User: How does this starting design, an 89-residue minibinder, sit on its target, a bacterial DUF4194 domain-containing protein?

Target: MNEESNTLSLVLIKLFKGVLYLEEEPSLWQHLLKLQTKVRDYVRIIGLDLVFLEDEGVAWLKPKLVEDGEEPLPSLVPKRQLSYPVSLLLALFRRKLVEHDASSGDSRLILNKEDVVEQLRLFLPSGSNEARIMDQIDTYINKIVELGFVRRLHNDSSKIEVKRIIKAFVDAQWLHDFEQKLQAYALHAGAAQGN

Starting design: GEEERAAALAGLRRRTRQRMRAFYEIMFPGITSAEIEAQIEAFEGSEAYARYSAGVMAARSSEDADELEFRLFFVYLLPFLRRFKRRRQ

The two are predicted to dock like this:
Amino acid sequence: MNEESNTLSLVLIKLFKGVLYLEEEPSLWQHLLKLQTKVRDYVRIIGLDLVFLEDEGVAWLKPKLVEDGEEPLPSLVPKRQLSYPVSLLLALFRRKLVEHDASSGDSRLILNKEDVVEQLRLFLPSGSNEARIMDQIDTYINKIVELGFVRRLHNDSSKIEVKRIIKAFVDAQWLHDFEQKLQAYALHAGAAQGN
Amino acid sequence: GEEERAAALAGLRRRTRQRMRAFYEIMFPGITSAEIEAQIEAFEGSEAYARYSAGVMAARSSEDADELEFRLFFVYLLPFLRRFKRRRQ
């Protein structure tokens, strides 16, 4: 029996499900520290790279870039595609964190849902009342909480803390991919009657 | 009348500027306010903006006016954004 093989599987399963945080999963984090090379070797076979930010206590998988002349591999793990509203929220949270860091230094960023709704109203057609927008935004925020980039405050669920790791996750490549997603969304919205 | 049309156009201009400021800050980390304002002025002076605003004004009484405004904003803005992106590289 090989306990290292079972431990590797647990680390891989967590990484395929989402972001691995030291503060949330300290025993899995210790396993990842020991198994880093094996994790990288395994996920590269199936077209993924390990992003490991030890100083931030965070790790996740991203798609490996396909180089010139390479064929893309069939994915054994479905690409995690975020909807346009969820992707937009991630980008908006990053923007707010950058603004906050410029004025407040190293304090936690806490946002009210009302501030988020106002920003989203610029980019999400409502066609309806504010209550519907508020219901939609809770669904989107819950998805981002599931991903691990924000958390709801225990004593006030209308307030959310934006975790600093979002600045590393939403990088230049992510924003390039987001632009393409936005284009597809805008073109389909323009042809909504047909689709 | 003329006052209603002018108010609608002024409202559209305000909403469009708000959207452009937010969108450029999202898409271009480190962009300056001066760069954003230059992009707003270039868009407002363009043929694309004229077509965008005419389309929004033509649809302002429809049930889908908000959806059409949002859609037309991106249809006409994305080519501008891409030209700016290429220049920054």

Advisor: It docks mainly through helices 1 and 4. The binder's Phe23, Ile26 and Phe74 cover a hydrophobic surface that includes the target's Leu92, Phe123 and Leu182. Charged target residues border it: Arg94, Arg95 and Glu99 near the end of binder helix 1, and Glu179 beside helix 4. All structures here are computer models, and every effect on binding is predicted from them rather than measured.

User: The binder's Ile26 rests against the target's Leu92 and Arg95. Is binding enhanced by leucine in place of Ile26?

Advisor: No, predicted binding is diminished. The variant has no reliable pose, so it is only an inference that isoleucine's branching fits this spot better.

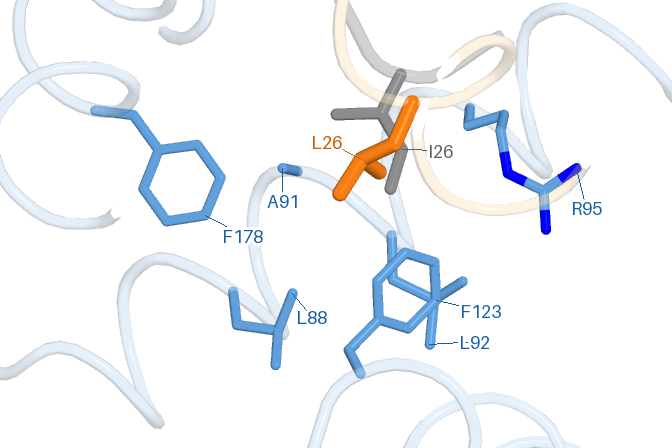
Leucine (orange) in place of Ile26 (gray), with target residues including Leu92 and Arg95 in blue. In every panel, a dashed line is a polar contact in that particular model; the text follows the consensus of the predictions, so the two can differ.

User: Does tryptophan in place of Arg19, in helix 1, compromise recognition?

Advisor: The arginine lies against the target's Leu122 and hydrogen-bonds to its backbone. Yes, modelled recognition is severely compromised. No dependable pose emerges, but a rigid ring may be unable to reproduce that bond.

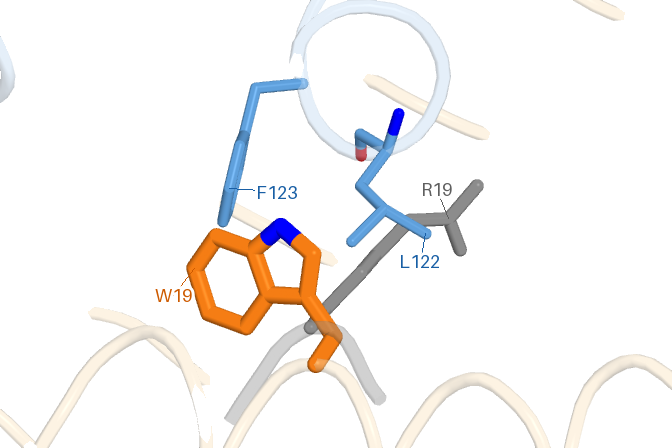
Tryptophan in place of Arg19, overlaid on the earlier pose beside the target's Leu122 and Phe123.

User: Is isoleucine in place of Glu25 likely to make the binder stickier?

Advisor: This helix 1 glutamate forms a salt bridge with the target's Arg95, close to its like-charged Glu99. No, the variant is predicted to be less sticky. Its placement is uncertain, though a hydrophobic side chain plausibly suits these charged surroundings poorly.

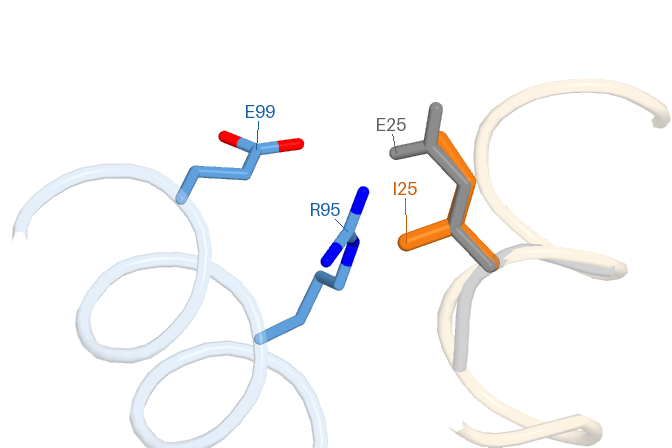
Isoleucine in place of Glu25, with the target's Arg95 and Glu99.

User: Suppose leucine stood in place of Arg82, in helix 4. Would this become a poorer binder?

Advisor: The arginine pairs with the target's Glu179 and hydrogen-bonds to its Gln183. Yes, a far poorer one is predicted. The pose is unresolved, but leucine can supply neither interaction, which may explain the drop.

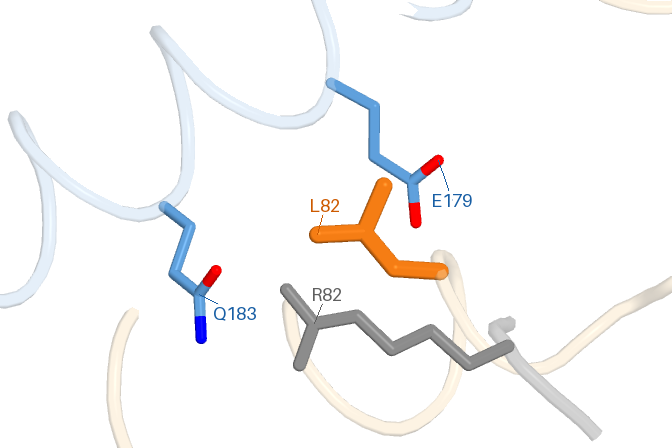
Leucine in place of Arg82, overlaid on the earlier pose beside the target's Glu179 and Gln183.

User: Is aspartate in place of Pro29 deleterious to binding?

Advisor: The proline, in the loop after helix 1, touches the target's Arg94 and Leu175. No, the substitution is predicted to be highly advantageous, and it is carried forward. Asp29 forms salt bridges with the target's Arg94 and Arg95, which apparently outweigh the bridge lost by the binder's Glu25.

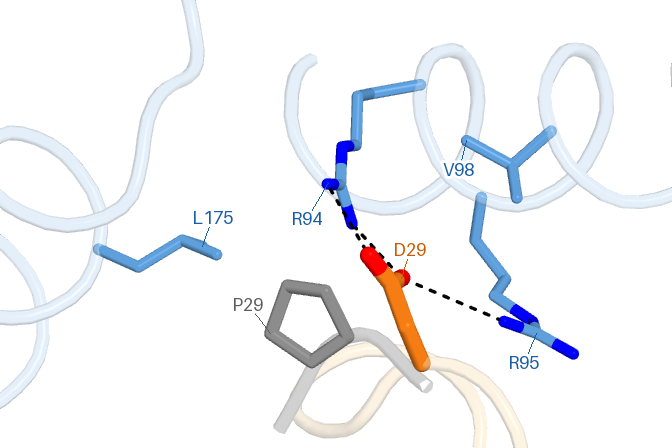
Aspartate in place of Pro29, with the target's Arg94, Arg95 and Leu175.

User: Is binding enhanced by valine in place of Ala22?

Advisor: The alanine, in helix 1, meets the target's Phe123. Yes, computed binding is enhanced, and Val22 joins Asp29 in the best design so far. Valine keeps that contact and reaches the target's Gln119, probably filling spare room, although Asp29 loses its bridge to the target's Arg95.

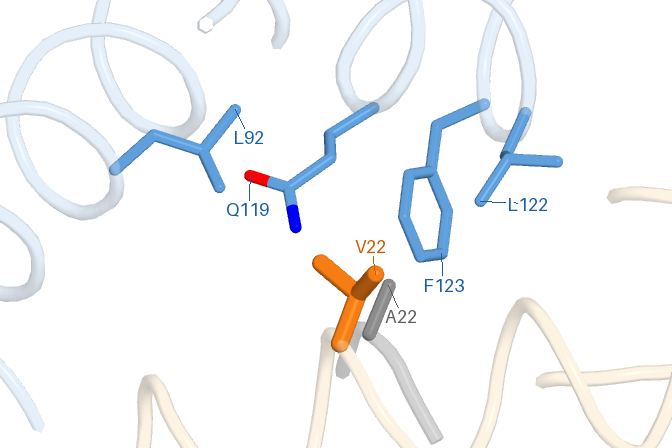
Valine in place of Ala22, with the target's Gln119 and Phe123.

User: Does threonine in place of Leu78 compromise recognition?

Advisor: This helix 4 leucine leans on the target's Leu182 and Gln183. Yes, recognition is predicted to suffer. Threonine retains only the Gln183 contact, suggesting it is too short and polar to cover Leu182.

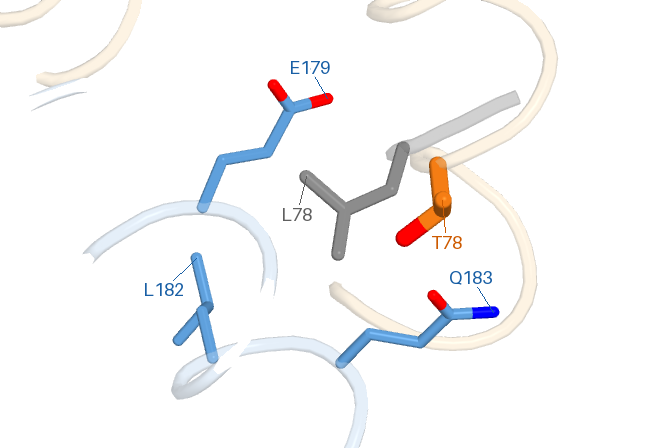
Threonine in place of Leu78, with the target's Leu182 and Gln183.

User: Is arginine in place of Glu25 likely to make the binder stickier?

Advisor: Glu25, still near the target's Glu99, now touches the target's Arg95 and bonds to it through the binder's backbone. No, predicted stickiness is about unchanged, so glutamate stays. Arginine keeps the backbone bond and pairs with Glu99; the contacts do not explain why this brings no gain.

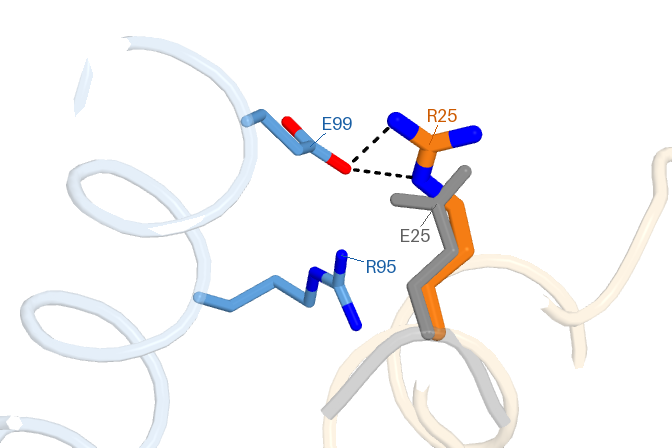
Arginine in place of Glu25, with the target's Arg95 and Glu99.

User: Suppose glutamate stood in place of Leu81. Would the binder be poorer?

Advisor: The leucine, in helix 4, only grazes the target's Glu179. Yes, it is expected to be much poorer. The new carboxylate sits near Glu179, so repulsion is the likely cause.

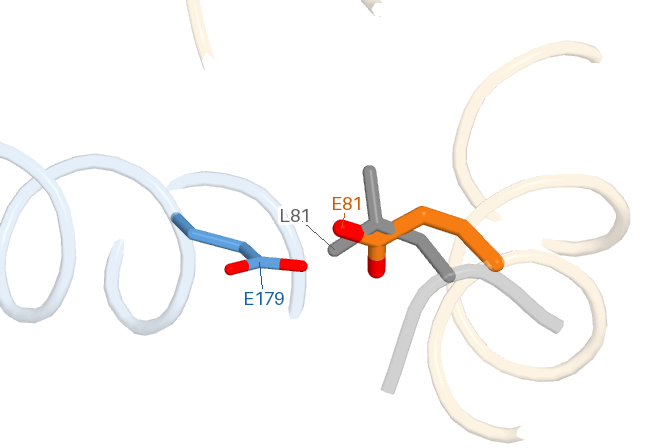
Glutamate in place of Leu81, with the target's Glu179.

User: Is asparagine in place of Phe28 deleterious?

Advisor: This loop phenylalanine has no consistent contact with the target. No, the substitution is neutral in the predictions and is not kept. Asparagine finds no lasting partner either, which may be why little changes.

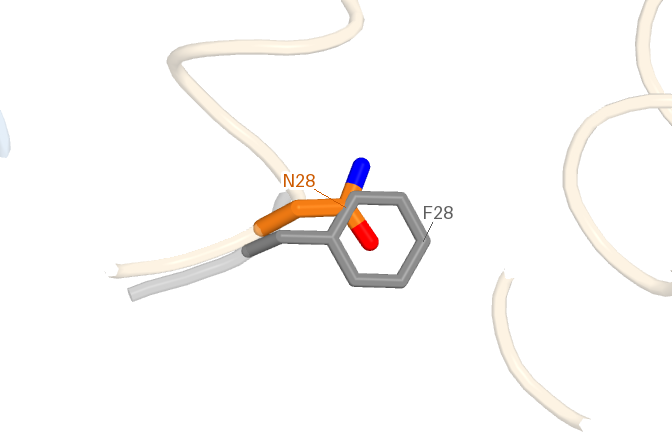
Asparagine in place of Phe28, with no target residue near enough to draw.

User: In the next round, is binding enhanced by arginine in place of Phe74?

Advisor: The ring extends from helix 4 onto the target's Phe123 and Leu182. No, predicted binding is greatly diminished. Arginine touches the target's Tyr84 and Leu182 but leaves Phe123, and putting a charge in this hydrophobic patch is probably costly.

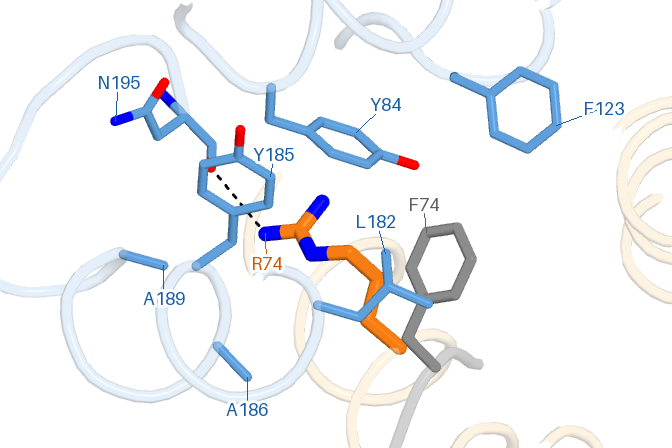
Arginine in place of Phe74, with the target's Tyr84, Phe123 and Leu182.

User: Does tyrosine in place of Arg82 compromise recognition?

Advisor: Arg82 lies along the target's Glu179, still bridging to it and bonding to Gln183. Yes, modelled recognition is compromised. Tyrosine merely brushes Glu179, which, as with leucine, suggests that arginine's charge and hydrogen bonding matter.

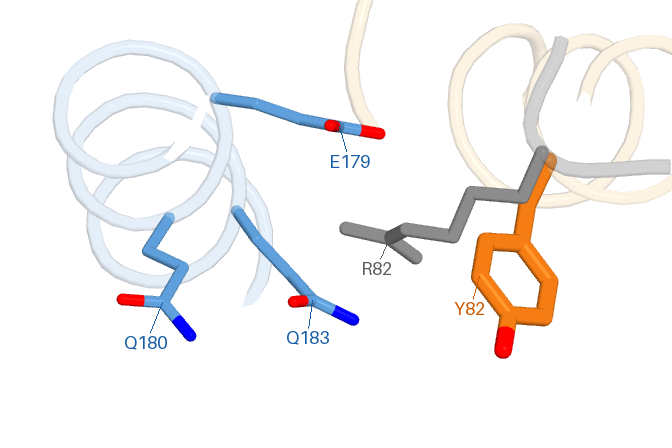
Tyrosine in place of Arg82, with the target's Glu179 and Gln183.

User: Is isoleucine in place of Phe70 likely to make the binder stickier?

Advisor: This helix 4 phenylalanine contacts the target's Tyr84, Phe123 and Tyr185. Yes, the variant is predicted to be stickier and becomes the best design so far. Isoleucine settles against the target's Phe123, Leu124 and Pro125, where a helix gives way to a loop, and its compact shape may fit better there.

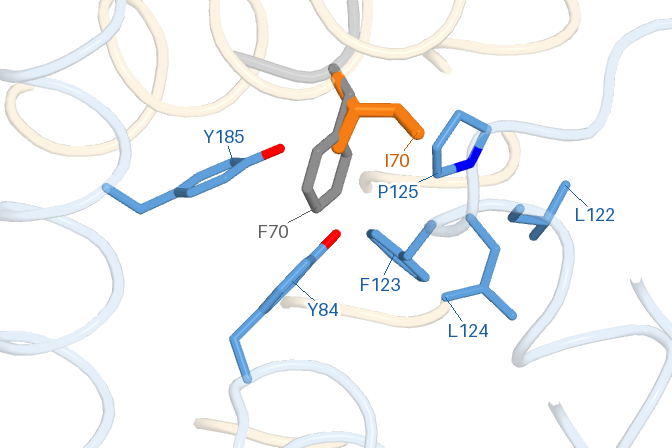
Isoleucine in place of Phe70, with the target's Phe123, Leu124 and Pro125.

User: Suppose histidine stood in place of Met27. Would this become a poorer binder?

Advisor: The methionine, in helix 1, now rests on the target's Phe178. Yes, a far poorer one is predicted. There is no trustworthy pose, but a polar ring may be a bad substitute for a flexible hydrophobic chain.

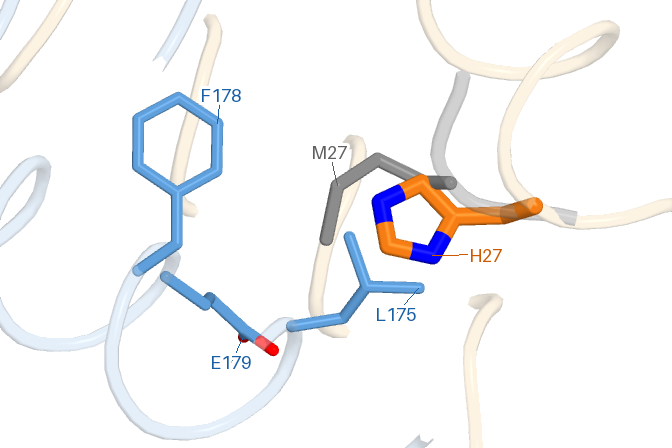
Histidine in place of Met27, overlaid on the earlier pose beside the target's Leu175, Phe178 and Glu179.

User: The binder's Ile70 sits against the target's Phe123, Leu124 and Pro125. Is tyrosine in place of Ile70 deleterious?

Advisor: Yes, it is computed to be deleterious. Tyrosine keeps those partners and adds the target's Tyr84 and Tyr185, so lost contacts are not the explanation. Since phenylalanine also trails isoleucine, an aromatic ring may be too bulky here.

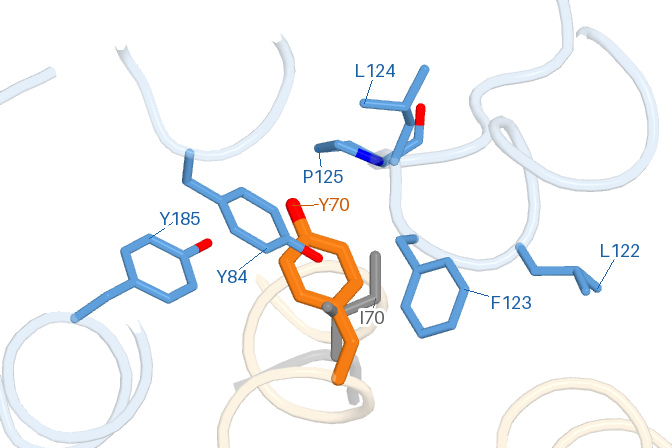
Tyrosine in place of Ile70, with the target's Tyr84, Phe123, Pro125 and Tyr185.

User: Is binding enhanced by lysine in place of Glu25?

Advisor: Glu25 still touches the target's Arg95 near Glu99. No, predicted binding is essentially unaltered, and glutamate remains. Lysine pairs with Glu99, touches Arg95 and bonds to it through the binder's backbone. Taken with the arginine and isoleucine rounds, this suggests that a flexible, charged side chain of either sign will do.

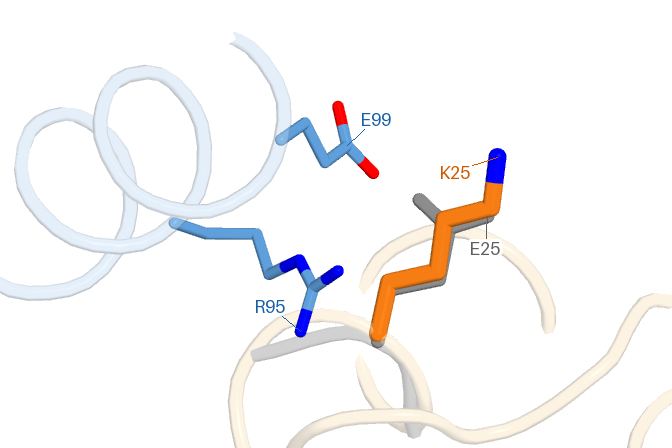
Lysine in place of Glu25, with the target's Arg95 and Glu99.

User: Does alanine in place of Arg71 compromise recognition?

Advisor: This helix 4 arginine lies across the target's Tyr185 and Ala189. No, modelled recognition is about the same, and arginine stays. Alanine only skims the target's Ala186, so the longer side chain's contacts seem to add little.

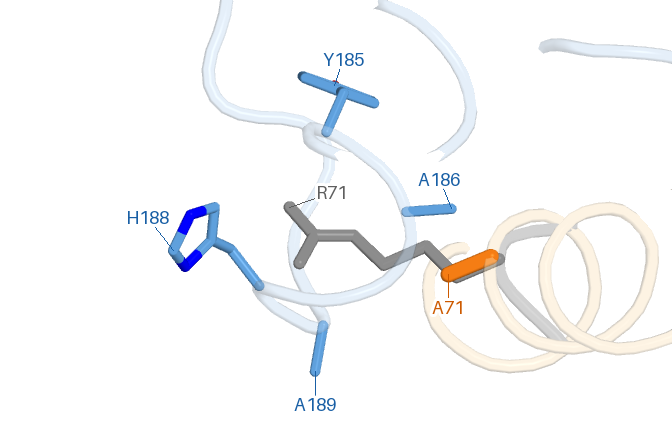
Alanine in place of Arg71, with the target's Tyr185, Ala186 and Ala189.

User: Which design is best overall?

Advisor: The one combining Val22, Asp29 and Ile70, which has a confidently modelled interface and is predicted to bind far better than the start.

Final design: GEEERAAALAGLRRRTRQRMRVFYEIMFDGITSAEIEAQIEAFEGSEAYARYSAGVMAARSSEDADELEIRLFFVYLLPFLRRFKRRRQ

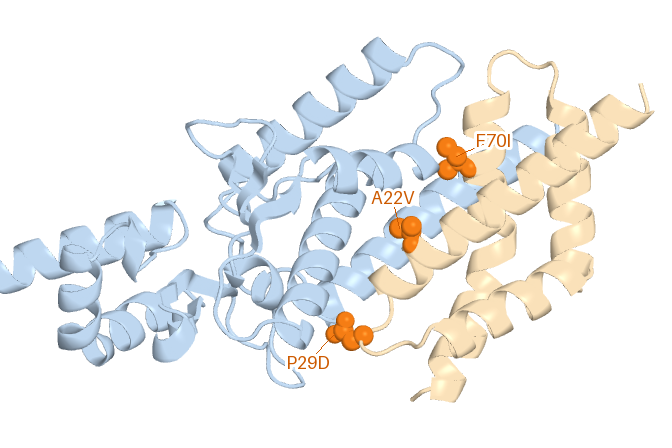
The whole final complex, with the target pale blue, the binder pale orange and side chains that differ from the start as orange spheres.

User: What does this target want from a binder?

Advisor: The predictions favor a closely fitted hydrophobic center. Around the target's Phe123, that means the binder's Phe74 together with compact, branched Val22 and Ile70. The binder's Ile26, Met27 and Leu78 extend the cover to the target's Leu92, Phe178 and Leu182, respectively.

At the rim, they favor complementary polar groups: the binder's Asp29 against the target's Arg94 and Arg95, its Arg82 against the target's Glu179 and Gln183, and its Arg19 at the backbone of the target's Leu122. Binder positions 28 and 71 tolerate the substitutions tried, while position 25 accepts either charge but fares worse with isoleucine.

The predictions argue against polar or charged replacements at binder positions 27, 74 and 78, an acid beside the target's Glu179, and giving up Arg19 or Arg82. Shape appears to count as well, since isoleucine is preferred to leucine at binder position 26 and to both aromatic rings tried at position 70.